The target is the N-terminal PadR domain-containing transcription regulator from Gemmatimonadota.

Target sequence: MPRSLGVTSLRILGAIRDGVAYGLDIVAHTGMPSGTVYPTLGRLKRSGLVRAHWEDQRVAEREGRPRRRYYELTPDGSAALSEGVARFRSLAADLAPETGSR

Starting nanobody sequence: QVQLVETGGGLVQPGGSLRLSCTASGFTLRTGVSYWVRQAPGKGLEWLSEISGVIGLISYADSVKGRFTISRDNAKNTLYLQMNSLQPDDTAVYFCAKADGPVPVNSFDLDYWGQGTQVTVSS

In silico complex, binder last:
Amino acid sequence: MPRSLGVTSLRILGAIRDGVAYGLDIVAHTGMPSGTVYPTLGRLKRSGLVRAHWEDQRVAEREGRPRRRYYELTPDGSAALSEGVARFRSLAADLAPETGSR
Amino acid sequence: QVQLVETGGGLVQPGGSLRLSCTASGFTLRTGVSYWVRQAPGKGLEWLSEISGVIGLISYADSVKGRFTISRDNAKNTLYLQMNSLQPDDTAVYFCAKADGPVPVNSFDLDYWGQGTQVTVSS
């Protein structure tokens, strides 16, 4: 059953579209807690809206840090983001004050 | 339907104990690695404990070693966290989580997450 995505999911999908592709960057970019971001990434992946891959181990070793898991939108994820943005644009238009003149 | 569901959270006084449960549906806990993690107010995720489904290796964070015990009941497809000697700084949302394969140390890019259960340690 299709469900409307909430603001948290849309903000994460938007960050990924814009190249903010791993968990700690998404936390920093969105300002959301890691305990919100990581479970949401898991749900988005399981729903088929993002896919994930681990960076090459040798890159992480050279940089002296843990391997990063990078996320990207699937076609379904891109569509869901577009639909969500359109829904919020429509709501904003509906809530805008009526000017009264034609 | 694939999910993890935590239960057993609540309010407890300092020095008290709680046992958290996490039941998996739609997949088995006998493979991969199962985790307990928590998020205290205003803080990031903290890894607490893990149990490997393949070889049964158990590890704990230093902050909980000796006080917390992870266990698994394969027949019930359920993960447990026994928490003893609880203190106010153990107050957090506790998550169970699972990865289908190896995950780097201290990574939170886990494949399955529960909804979390609140534990509050207060007098």
């Amino acid at each position: 059953m299709p469900r409307s995505l909430g603001v948290t999911s849309l903000r994460i999908l938007g960050a990924i579209r814009d190249g903010v592709a791993y968990g700690l960057d998404i936390v920093a970019h969105t300002g959301m807690p890691s305990g919100t971001v990581y479970p949401t990434l898991g749900r988005l992946k399981r729903s088929g809206l993002v896919r994930a891959h681990w960076e090459d181990q040798r890159v992480a070793e050279r940089e002296g840090r843990p391997r990063r898991r990078y996320y990207e939108l699937t076609p379904d994820g891109s569509a869901a983001l577009s639909e969500g943005v359109a829904r919020f644009r429509s709501l904003a238009a509906d809530l805008a004050p009526e000017t009264g003149s034609r | 339907q694939v999910q993890l569901v935590e239960t057993g959270g609540g309010l407890v006084q300092p020095g008290g104990s709680l046992r958290l449960s996490c039941t998996a549906s739609g997949f088995t806990l006998r493979t991969g690695v199962s985790y307990w993690v928590r998020q205290a107010p205003g803080k990031g995720l903290e890894w607490l404990s893990e149990i490997s489904g393949v070889i049964g290796l158990i590890s704990y964070a230093d902050s909980v070693k000796g006080r917390f015990t992870i266990s698994r009941d394969n027949a019930k497809n359920t993960l447990y966290l026994q928490m003893n000697s609880l203190q106010p700084d153990d107050t957090a949302v506790y998550f169970c989580a699972k990865a289908d394969g190896p995950v780097p140390v201290n990574s939170f890019d886990l494949d399955y997450w529960g909804q979390g259960t609140q534990v509050t340690v207060s007098s």

All structures and outcomes here come from computing and comparing models of the complex, not from measurement.

The first variant carries L110Y in the nanobody's CDR3 (numbering is sequential along each chain), and the modelled interaction gets stronger. Leu110 only grazes the target's Gly42, as does the tyrosine that replaces it. A glycine leaves room on a helix surface that might suit a flat ring, but the contacts do not explain the gain. This variant becomes the parent, the best design so far, on which further mutations are made.

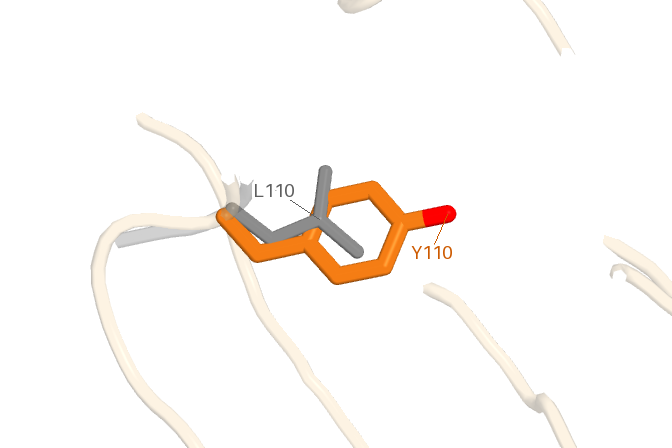
The L110Y site, with the old side chain in gray and the new one in orange; target residues, blue in close-ups, are too distant to appear here. Throughout, dashed lines are the polar contacts of just the one model drawn; the text follows the consensus of the predictions, so the two can differ.

With D109S in CDR3, the modelled interaction becomes much weaker. The binder's Asp109 rests against the target's Tyr38, Trp54, Arg69 and Tyr71, forming a hydrogen bond to Tyr71 and another, through its backbone, to Arg69. With serine, the nanobody can no longer be placed reliably on the target. Serine is shorter and uncharged, so it probably lacks both the reach to Tyr71 and the attraction to Arg69. The parent keeps Asp109.

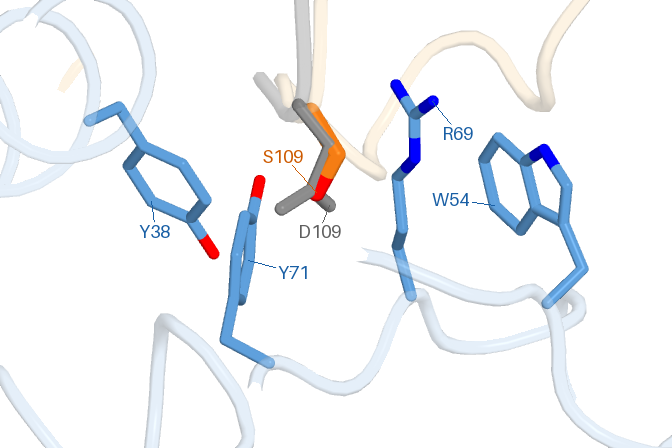
D109S beside the target's Tyr38, Trp54, Arg69 and Tyr71.

Pairing S52R with I55A in CDR2 leaves the modelled interaction essentially unchanged. Neither position makes lasting contact with the target before or after mutation, which may be why a new charge and a shortened side chain are tolerated together. The pair is not adopted.

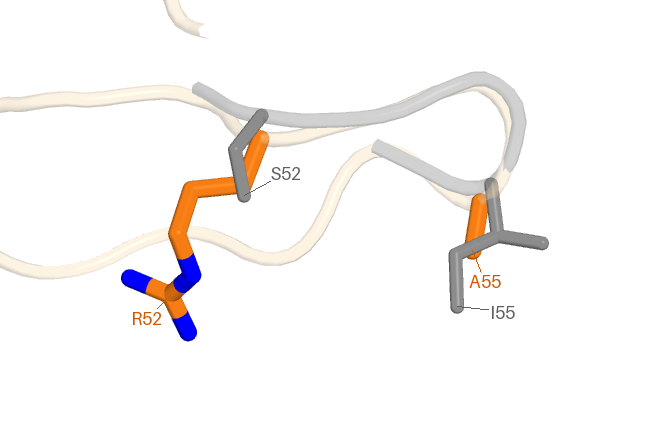
S52R and I55A, with no target residue near enough to draw.

The next variant combines S107F and F108E in CDR3 and has a far weaker modelled interaction. In the parent, Ser107 just brushes the target's Trp54, while Phe108 lies against the target's Tyr38. The variant has no dependable binding position. Trading an aromatic contact for a carboxylate is a plausible cause, although the added bulk at 107 could also contribute. Both mutations are dropped.

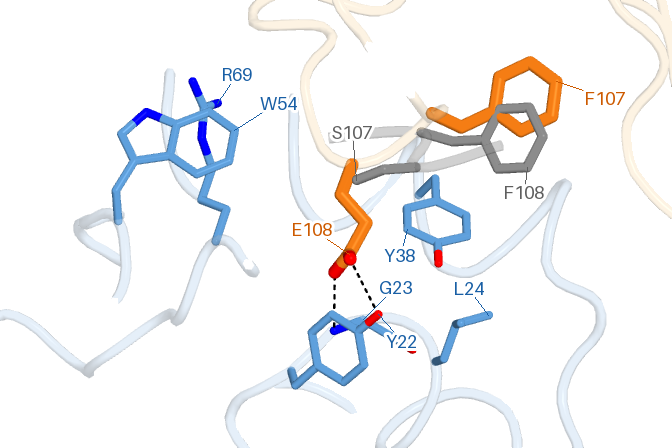
S107F and F108E, with target residues including Leu24, Tyr38, Trp54 and Arg69.

V33A, in CDR1, weakens the modelled interaction. Neither valine nor alanine touches the target consistently here, so the contacts offer no explanation, and any effect may act through the nanobody's own shape. The parent stays as it is.

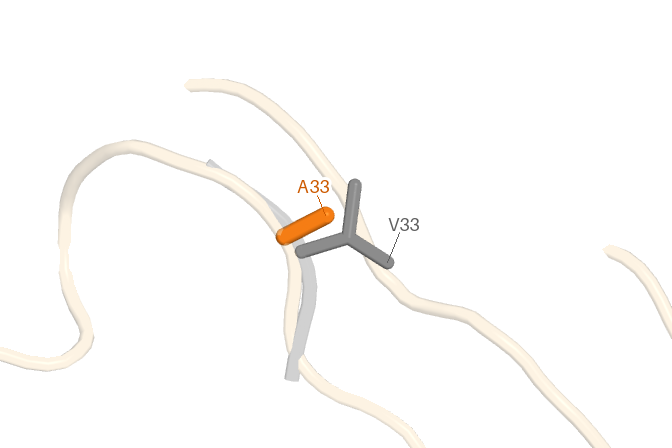
The V33A site, with no target residue in drawing range.

When F108W and Y112R are made together in CDR3, the modelled interaction weakens sharply. The parent's Phe108 and Tyr112 sit against the target's Tyr38 and Arg46, respectively, whereas the variant's placement is uncertain. Tryptophan may be too large at 108, and arginine at 112 would bring a positive charge near Arg46. Either could be responsible, and neither is kept.

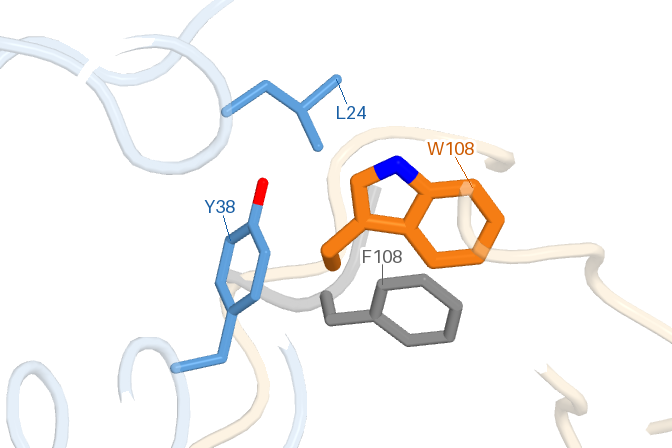
F108W near the target's Leu24 and Tyr38.

S107R with D111F also gives a much weaker modelled interaction. The binder's Asp111, in CDR3, forms salt bridges with the target's Lys45 and Arg69, which phenylalanine cannot do. Arginine at 107 replaces a serine that only skims the target's Trp54, adding positive charge near an already basic site. No reliable complex emerges, possibly because of this poorer charge match, and the parent is retained.

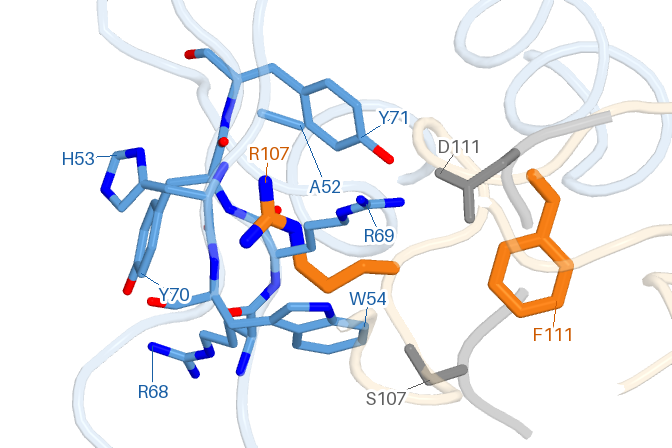
S107R and D111F laid onto the parent's pose, with target residues including Trp54, Arg68, Arg69 and Tyr71.

F108S, made alone, greatly weakens the modelled interaction. A small polar side chain replaces the ring that meets the target's Tyr38, and the nanobody loses its well-defined placement. This single mutation shows that position 108 matters in its own right, probably because the ring buries nonpolar surface against Tyr38. Phe108 stays.

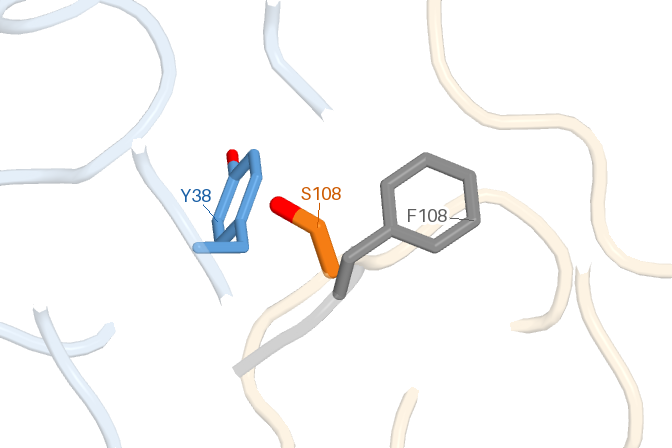
F108S superimposed on the parent's pose, next to the target's Tyr38.

A variant with V54R in CDR2 and V105P in CDR3 has a weaker modelled interaction than the parent. Neither valine is in steady contact with the target. The new Arg54 is not either, and Pro105 makes only glancing contact with the target's Pro66. Proline might restrict the loop unfavorably, but the contacts do not account for the loss, and the two mutations cannot be separated. Both are set aside.

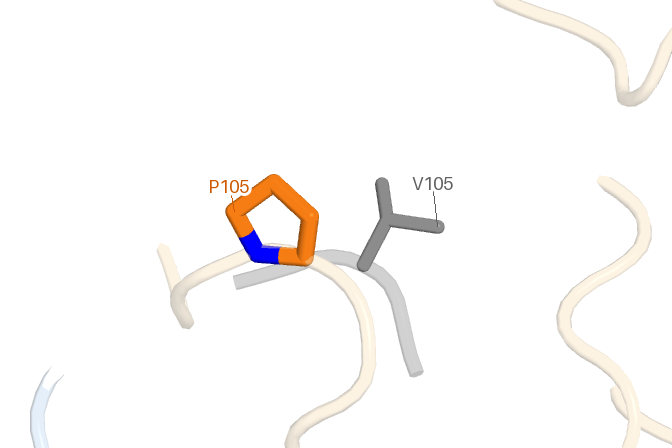
The V105P site, with no target residue close enough to show.

Introducing S107Y and D109W makes the modelled interaction far weaker. Large rings replace both the serine at the edge of the target's Trp54 and the aspartate that hydrogen-bonds to its Arg69 and Tyr71, and the binding position becomes uncertain. Lost polar interactions at 109 would fit the D109S result, though crowding at either position may add to the damage. The parent is unchanged.

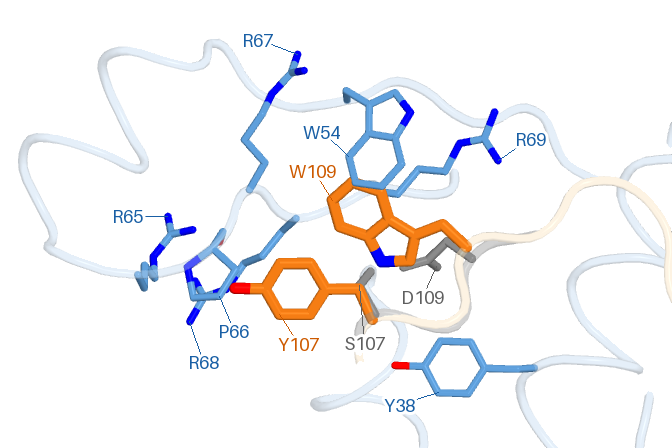
S107Y and D109W laid onto the parent's pose, with target residues including Tyr38, Trp54, Arg67 and Arg69.

V103I and D111L together bring another steep drop in the strength of the modelled interaction. The parent's Val103 leans on the target's Trp54, and its Asp111 pairs with Lys45 and Arg69; the variant cannot be positioned with confidence. Isoleucine is a modest change, whereas leucine keeps roughly the shape of aspartate without its charge. Loss of the salt bridges is thus the likelier cause, although it is not isolated. Neither mutation is carried forward.

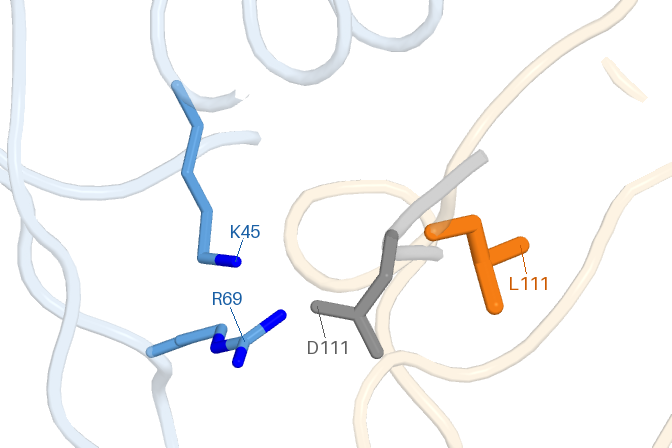
D111L superimposed on the parent's pose, with the target's Lys45 and Arg69.

With P104F and D109Y, the modelled interaction is again much weaker. The parent's Pro104 and Asp109 both contact the target's Trp54, and Asp109 also supplies the hydrogen bonds to Arg69 and Tyr71. The variant finds no convincing fit and is discarded. Tyrosine has a hydroxyl but lacks aspartate's charge and compactness, and removing the proline may also loosen the loop.

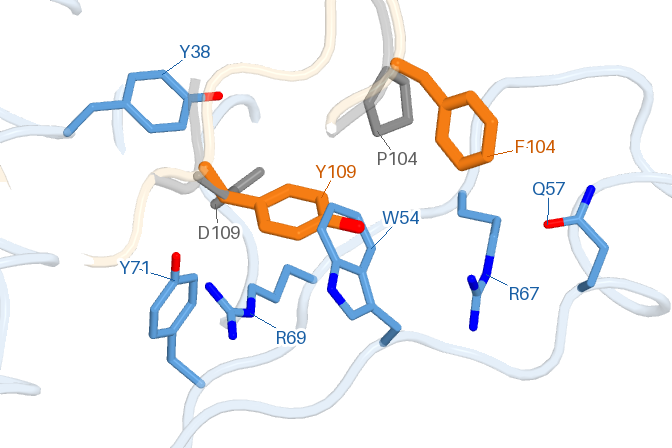
P104F and D109Y laid onto the parent's pose, with target residues including Tyr38, Trp54, Arg67, Arg69 and Tyr71.

Combining F108T with Y112F weakens the modelled interaction severely. The parent's ring contacts with the target's Tyr38 and Arg46 give way to an ill-defined complex. Position 112 remains aromatic, but threonine at 108 resembles the serine tried earlier, so the missing ring there is a reasonable suspect. The parent stands.

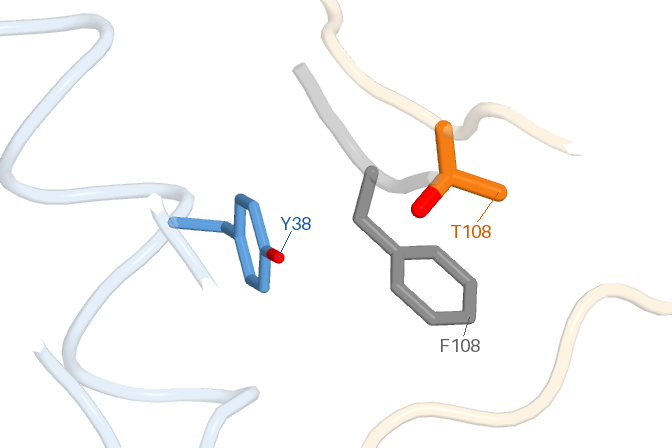
F108T superimposed on the parent's pose, beside the target's Tyr38.

F108A on its own yields a far weaker modelled interaction and is not kept. Alanine's methyl group is unlikely to cover the target's Tyr38 as the phenyl ring does, and the nanobody's placement is again unreliable. Since alanine is nonpolar, the trouble with serine probably lies more in the loss of the ring than in the added hydroxyl.

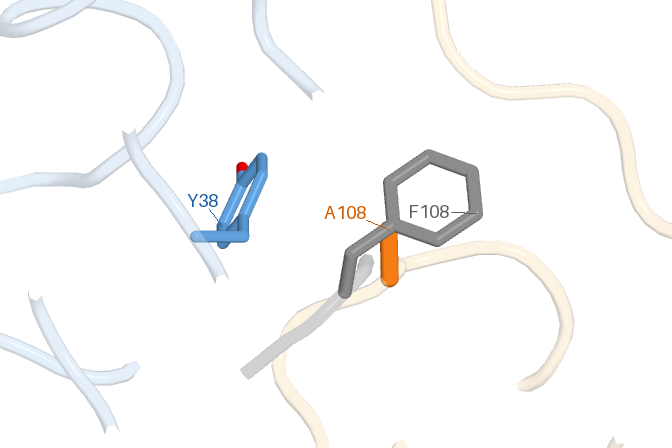
F108A and the target's Tyr38.

When V33A and I55A are combined, the modelled interaction gets stronger. Neither position has a steady target contact in either form, so the contacts leave the gain unexplained. On this same parent, V33A alone is unfavorable, and I55A alongside S52R is neutral. I55A therefore helps when Ala33 is present, perhaps by changing how CDR1 and CDR2 settle together. This variant, which retains L110Y, becomes the parent.

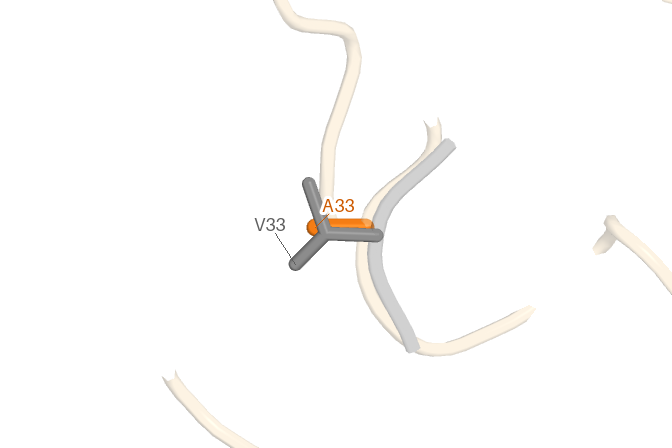
V33A in the variant that also carries I55A, with no target residue near enough to draw.

Y112F, made on the new parent, weakens the modelled interaction. Both tyrosine and phenylalanine lie against the target's Arg46, so no lost contact explains the difference. The tyrosine hydroxyl may suit the polar surroundings of the arginine better than a bare ring does. Tyr112 is retained.

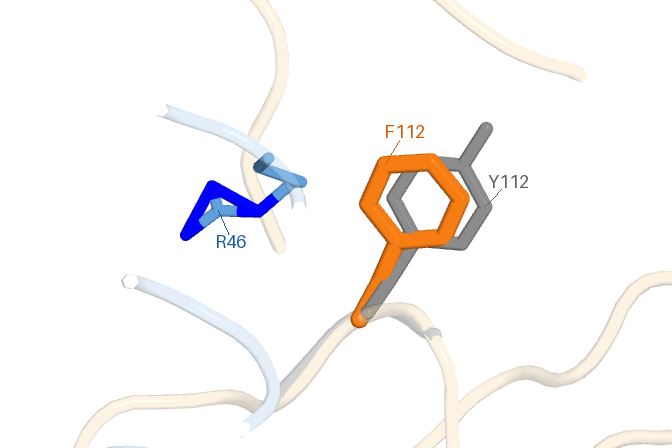
Y112F next to the target's Arg46.

The best design overall carries V33A, I55A and L110Y. Its modelled interaction is much stronger than that of the starting nanobody, and its interface is predicted with moderate confidence.

Final sequence: QVQLVETGGGLVQPGGSLRLSCTASGFTLRTGASYWVRQAPGKGLEWLSEISGVAGLISYADSVKGRFTISRDNAKNTLYLQMNSLQPDDTAVYFCAKADGPVPVNSFDYDYWGQGTQVTVSS

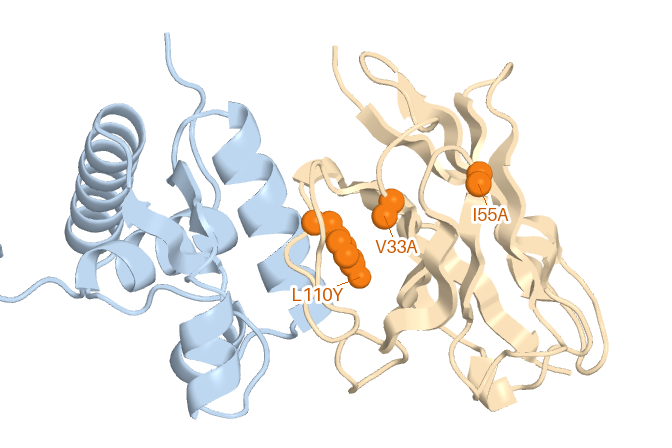
The whole final complex, with the target in pale blue, the binder in pale orange and the side chains that differ from the start as orange spheres.

Against this target, the predictions favor a CDR3 that offers rings to the aromatic surface and acids to the basic residues around it. The clearest preferences are for Phe108, against the target's Tyr38, and for the compact, acidic Asp109, among its Tyr38, Trp54, Arg69 and Tyr71. The binder's Asp111 also appears important for pairing with the target's Lys45 and Arg69, although it is only ever changed alongside another residue. At 112, tyrosine is preferred to phenylalanine beside the target's Arg46.

The binder's Val103 and Pro104 provide nonpolar cover for the target's Trp54, with Pro104 also reaching Arg67. Framework residues, untested by mutation, complete the predicted interface: Gln39, Leu45 and Trp113 meet the target helix from Ser34 to Pro39, and Val2 rests on Arg46. Outside the main contacts, the predictions favor tyrosine over leucine at 110, and alanines at 33 and 55 as a pair. They disfavor Ala33 alone, small side chains at 108, and every tested variant that gives up Phe108, Asp109 or Asp111.